The target was an acyl carrier protein from Ralstonia, a member of a family that carries growing acyl chains between enzymes.

Target sequence: MTATITVQGARPHPTTSSLDEAAIRHWLTAHVASLLEQPEDSIDPALSFSYFGLDSVAAVGLSGDLESLLGRKLPATLTWDFPTIELLARHLAQD

Starting minibinder, 71 residues: SRYRELAEGMLGMVMYVRDANLSPAEIYALSREFSRTSEAARAAARTGRERQIHRQLTRNFLDHAEEKLSQ

The site ran from the target's Asp55 along a helix bearing Val57, Val60, Gly61, Gly64, Asp65 and Glu67, then through the Lys73 to Thr77 loop to Trp80 and Asp81. The binder faced it with its first and third helices. All structures and binding effects described here were computed rather than measured. Each design made one mutation in the binder and was compared with the current lead, initially the starting sequence.

## Design 1: Gln56Gly

Gln56, in the binder's third helix, only grazed the target around Val60, Ser63 and Ala76. Modeling suggested that, upon mutation to glycine, the binder lost affinity. No reliable binding arrangement emerged, so the cause was uncertain, though glycine tends to destabilize helices and offers no side chain for packing.

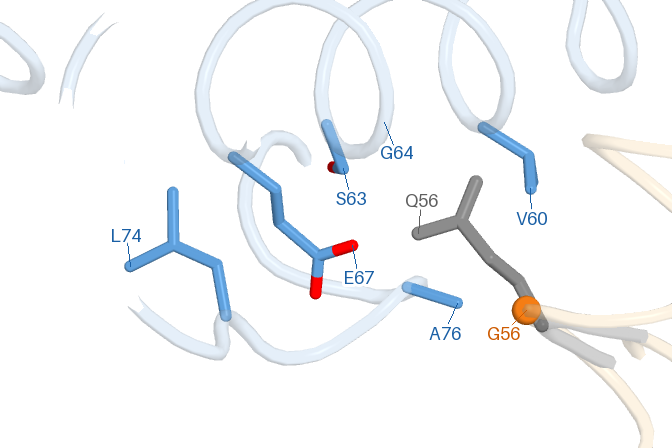
Gln56Gly near target Val60, Ser63 and Ala76, with the old side chain gray, the new residue orange and target residues blue. The close-ups each come from a single predicted structure, whose polar contacts are dashed; the discussion ignores those that don't recur across predictions.

## Design 2: Arg59Glu

Arg59Glu reversed a third-helix charge that paired with target Glu67; the arginine also lay against the like-charged Lys73 and hydrogen-bonded to the Leu74 backbone. The predicted effect on binding was neutral, and arginine stayed. Glutamate made no lasting contact, suggesting that arginine's attractions and repulsion had roughly cancelled.

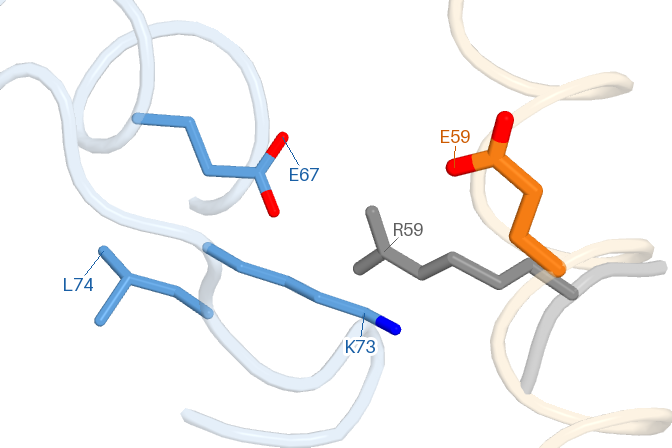
Arg59Glu with target Glu67, Lys73 and Leu74.

## Design 3: Leu11Thr

Leu11, in the binder's first helix, rested against target Ser56, Val60 and Trp80. Were the binder to take on Leu11Thr, the expected result would be a loss of binding. The variant could not be placed with confidence. Shorter and more polar, threonine probably covered this hydrophobic patch poorly.

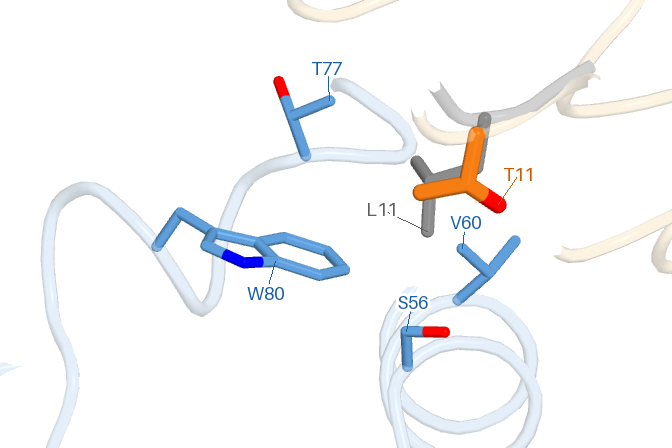
Leu11Thr with target Ser56, Val60 and Trp80.

## Design 4: Asn60Thr

The binder's Asn60, in the third helix, lay against target Pro75 and Ala76 and hydrogen-bonded to the Ala76 backbone. Modeling suggested that the binder gained affinity upon Asn60Thr, and this became the current lead. Threonine kept those contacts, while binder Gln56 gained hydrogen bonds to target Ser63 and the Leu74 backbone. The compact side chain may have let the helix settle closer.

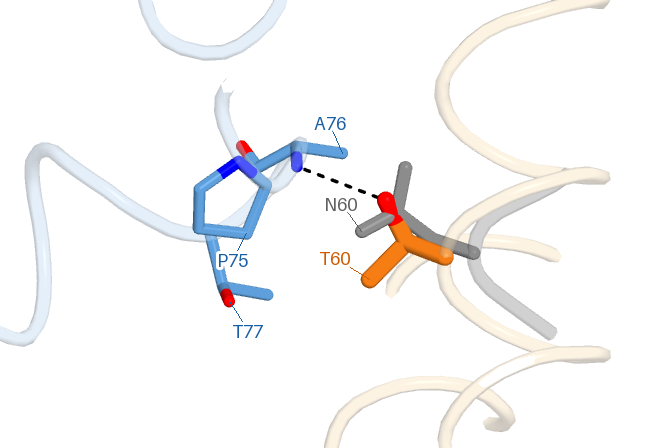
Asn60Thr beside target Pro75, Ala76 and Thr77.

## Design 5: Leu11Met

Leu11Met put a longer, flexible side chain where leucine met target Val60 and Trp80. Its computed effect on binding was negative. Methionine reached both residues, but binder Gln56 lost its hydrogen bond to target Ser63, and binder Leu57 lost touch with target Ala76. Leucine's shape apparently mattered along with its hydrophobicity.

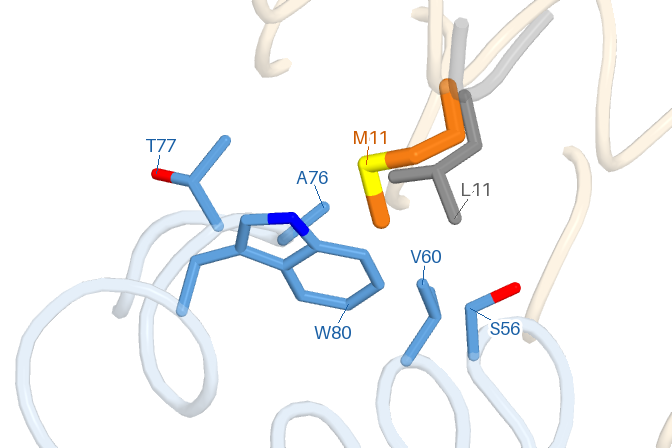
Leu11Met with target Val60, Ala76 and Trp80.

## Design 6: Arg49His

Arg49, in the binder's third helix, lay across target Gly61 and formed a salt bridge with Asp65. Histidine in its place was predicted to weaken binding. It only brushed Gly61, probably being too short and too weakly charged to pair with the aspartate.

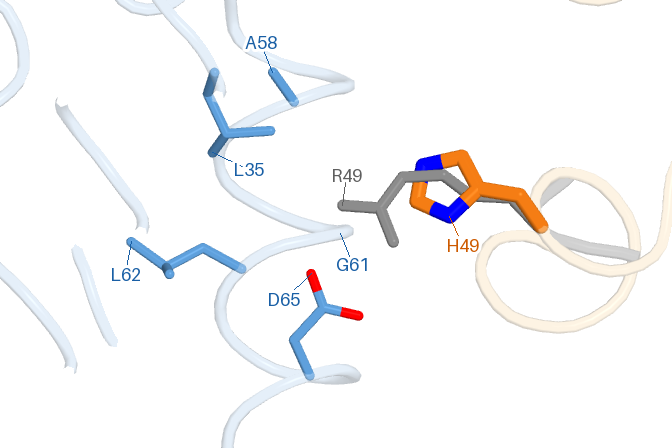
Arg49His near target Gly61 and Asp65.

## Design 7: Ile53Leu

The binder's Ile53, a turn along the same helix, covered target Val57, Val60 and Gly61. Modeling indicated that Ile53Leu lowered affinity. Leucine kept both valines, but neither it nor binder Arg49 now rested on Gly61. Isoleucine's branching seemed better suited to the shallow surface over that glycine.

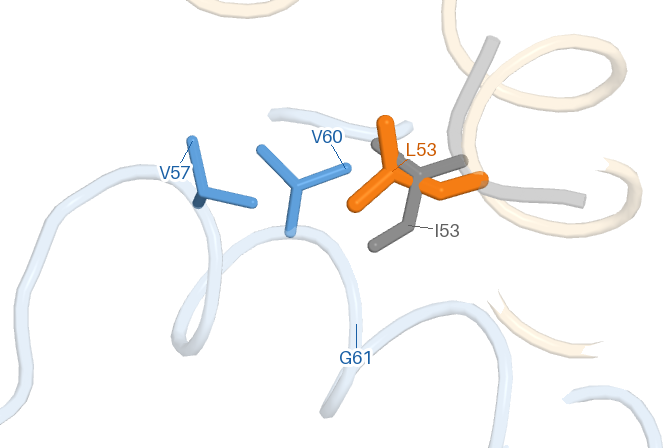
Ile53Leu with target Val57, Val60 and Gly61.

## Design 8: Gln52Tyr

Gln52Tyr enlarged a third-helix residue that sat against target Gly64. The predicted effect on binding was negative. Tyrosine kept that contact and hydrogen-bonded to the Gly64 and Asp65 backbones, but binder Gln56 lost its bonds to target Ser63 and Gly64. The ring may have disturbed more than it added.

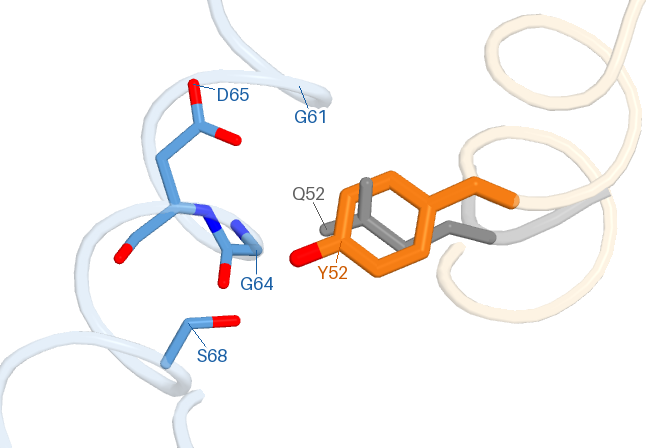
Gln52Tyr near target Gly64, Asp65 and Ser68.

## Design 9: Arg49Glu

Arg49Glu reversed the charge of the binder residue that reached over target Gly61 to Asp65. Were the binder to adopt it, the predicted result would be a large loss of binding. No dependable complex was obtained, but trading a salt bridge for repulsion from Asp65 was a plausible cause.

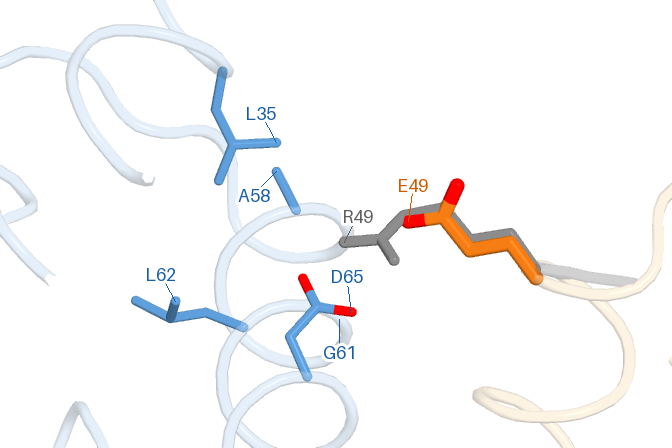
Arg49Glu laid onto the current lead's pose, near target Gly61 and Asp65.

## Design 10: Thr60Ile

The binder's Thr60 touched target Pro75 and Ala76 and hydrogen-bonded to the latter's backbone. Modeling suggested that affinity fell sharply upon Thr60Ile. The binder's placement became uncertain. Isoleucine is branched like threonine but is larger and has no hydroxyl, so this position probably needed a small polar group.

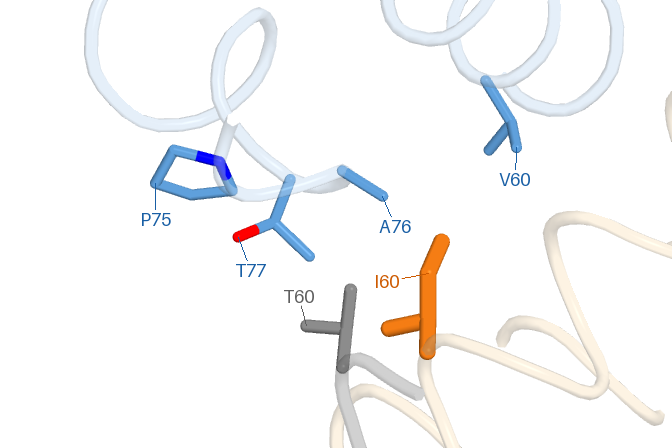
Thr60Ile beside target Pro75, Ala76 and Thr77.

## Design 11: Leu57Lys

Leu57Lys introduced a charge where the binder's third helix leaned on target Val60 and Ala76. The computed effect on binding was strongly negative. The model found no convincing fit, perhaps because burying lysine against nonpolar residues costs it water without supplying a partner for its charge.

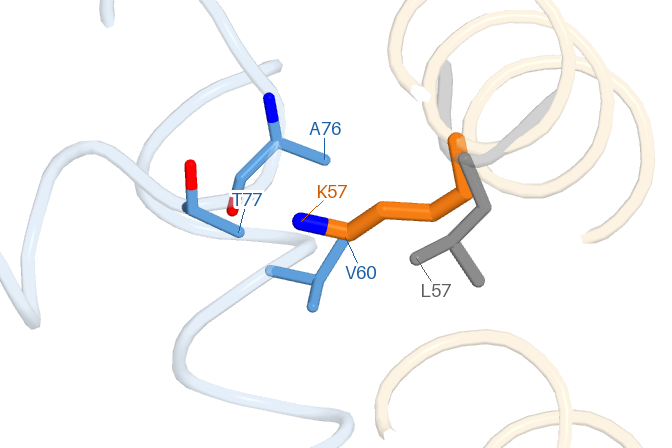
Leu57Lys laid onto the current lead's pose, near target Val60, Ala76 and Thr77.

## Design 12: Gln56Val

In the current lead, Gln56 touched target Ala76 and hydrogen-bonded to Ser63, Glu67 and the backbones of Gly64 and Leu74. Valine in its place was predicted to improve binding greatly, and the mutation was carried forward. It made none of those bonds and nestled against target Val60 and Ala76, while binder Arg18 gained packing against target Thr77. Compact hydrophobic contact was probably worth more than hydrogen bonds that merely replaced bonds to water.

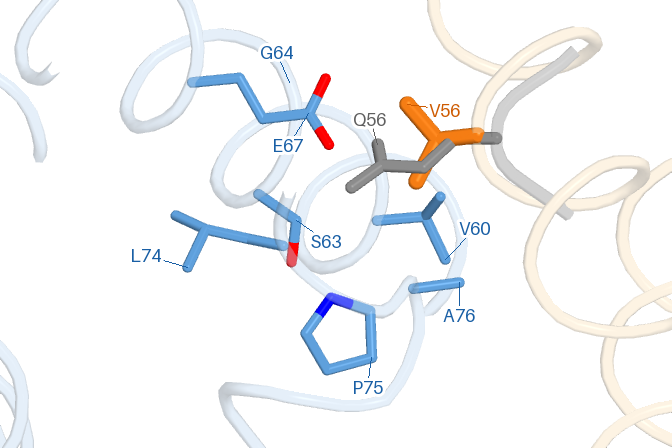
Gln56Val among target Val60, Ser63, Glu67 and Ala76.

## Design 13: Val56Phe

The binder's new Val56 sat against target Val60 and Ala76. Modeling suggested that, upon Val56Phe, the binder lost affinity. The ring spread over target Ser63, Gly64 and Leu74 through Ala76 but left Val60, and binder Gln52 lost its hold on Gly64. Broader contact apparently did not make up for a poorer fit.

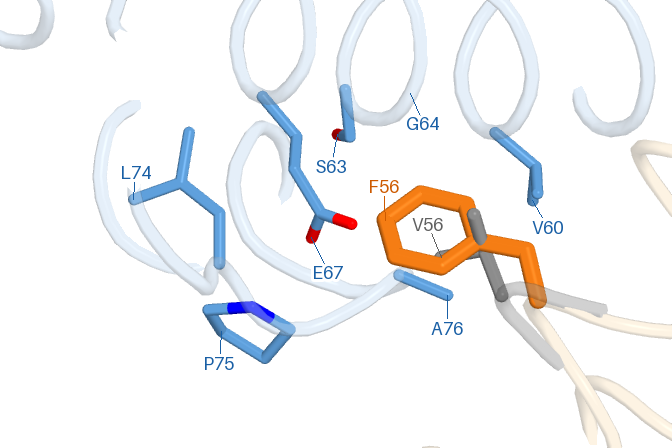
Val56Phe among target Val60, Gly64, Leu74 and Ala76.

## Design 14: Met15Phe

Met15Phe replaced a first-helix residue that lay against target Thr77 and Trp80. The predicted effect on binding was strongly positive, making this the current lead. Phenylalanine had the same partners, so the contacts alone did not explain the gain. A rigid, flat ring may have matched the tryptophan better than flexible methionine did.

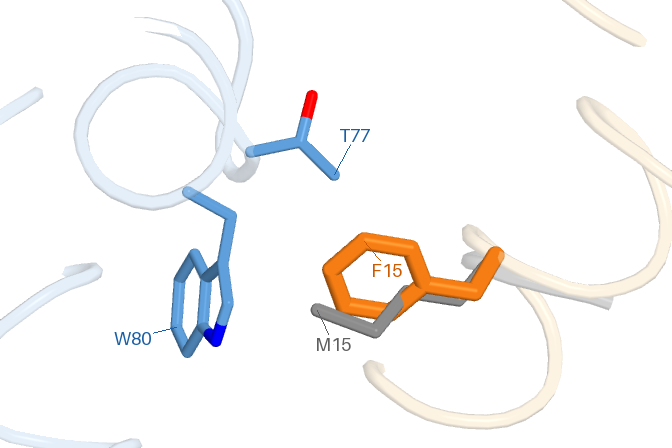
Met15Phe with target Thr77 and Trp80.

## Design 15: Phe15Thr

Phe15Thr exchanged the ring on target Thr77 and Trp80 for a small polar side chain. Were the binder to take it on, much weaker binding would be expected. Threonine skimmed Thr77 and missed Trp80. New contacts elsewhere, including binder Ala7 with target Val57, seemingly could not replace the lost packing.

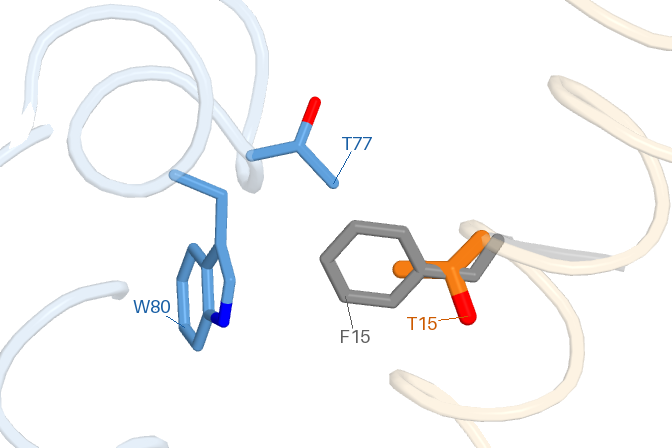
Phe15Thr with target Thr77 and Trp80.

## Design 16: Phe15Val

Phe15Val also shortened the side chain facing target Thr77 and Trp80, but kept it nonpolar. Modeling pointed to a large loss of affinity. Like threonine, valine scarcely reached Thr77 and lost Trp80, implying that hydrophobicity without reach was insufficient here.

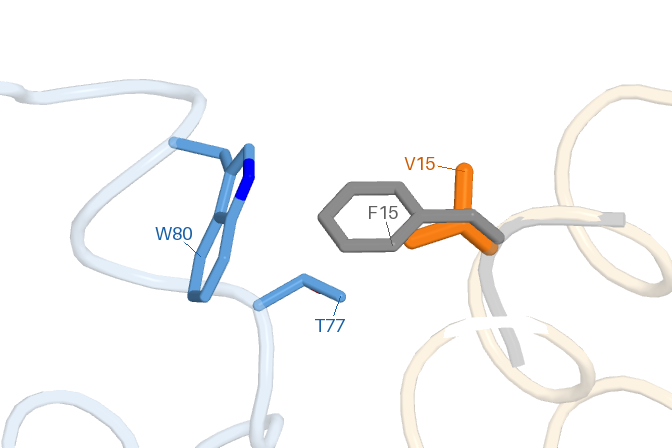
Phe15Val with target Thr77 and Trp80.

## Design 17: Thr60Phe

Thr60Phe placed a ring where threonine touched target Pro75 and bonded to the Ala76 backbone. Its computed effect on binding was strongly negative. Phenylalanine still touched both residues but lacked the hydrogen bond, and binder Gln52 lost its bond to target Gly64. As with isoleucine, added bulk and a missing hydroxyl were the likely causes.

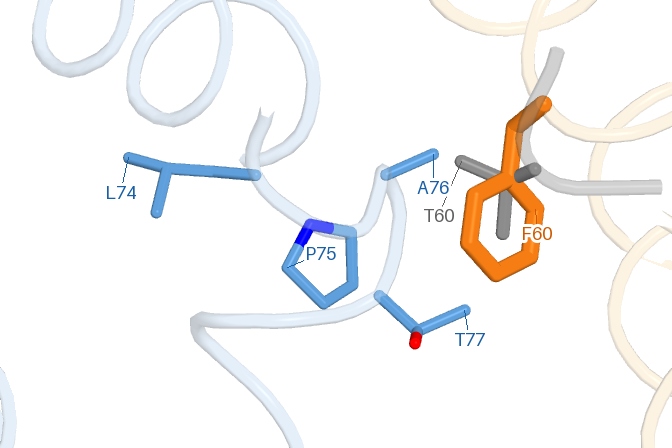
Thr60Phe beside target Leu74, Pro75 and Ala76.

## Design 18: Arg49Asn

Arg49Asn put a short, neutral amide in place of the arginine spanning target Gly61 and Asp65. The predicted result was a large loss of binding. Asparagine found no stable partner and the binder shifted, its Ile53 leaving target Val57 and its Thr60 leaving target Pro75. Together with the histidine and glutamate variants, this suggested that arginine's length and charge anchored the helix.

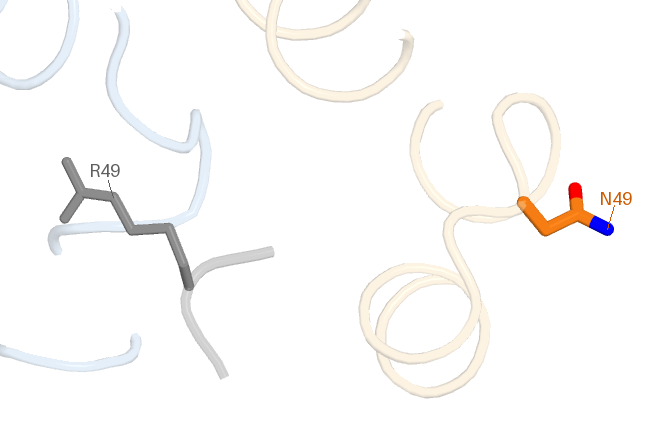
Arg49Asn, with the earlier binder laid onto the new pose and no target residue close enough to draw.

## Design 19: Glu33Arg

Glu33, in the binder's second helix, had no persistent contact with the target. Modeling suggested that, upon Glu33Arg, the binder retained its affinity, and the current lead stood. Arginine did not engage the target either, which probably explained why the charge mattered little.

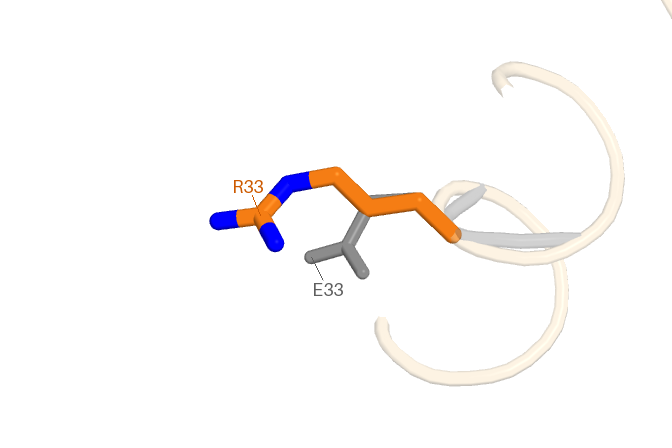
Glu33Arg, with no target residue close enough to draw.

The best design overall carried Met15Phe, Gln56Val and Asn60Thr. It was predicted to bind far better than the start, with a confidently modeled interface.

Its sequence: SRYRELAEGMLGMVFYVRDANLSPAEIYALSREFSRTSEAARAAARTGRERQIHRVLTRTFLDHAEEKLSQ

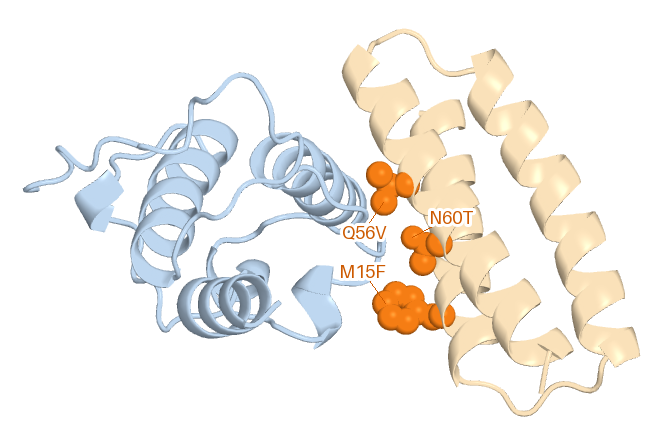
The whole final complex, with the target pale blue, the binder pale orange and the side chains that differ from the start as orange spheres.

The predictions favored a closely fitted hydrophobic center over the target's Val57, Val60, Ala76 and Trp80. On the binder, that meant leucine at 11 and 57, isoleucine at 53, a compact valine at 56 and an aromatic ring at 15. Two polar positions supported this center: a long, positive Arg49 reaching target Asp65, and a small Thr60 bonding to the target's Ala76 backbone. Binder Arg4 and Arg18 also paired with target Asp55 and Asp81, respectively, but were never varied.

The predictions disfavored small side chains at binder position 15, glycine at 56, lysine at 57, bulky replacements at 52, 56 or 60, and every substitute tried for Arg49. Even conservative swaps at 11 and 53 lowered predicted affinity, whereas charge reversals at 33 and 59 were tolerated. Near the center of this site, a snug nonpolar fit appeared to count for more than extra hydrogen bonds.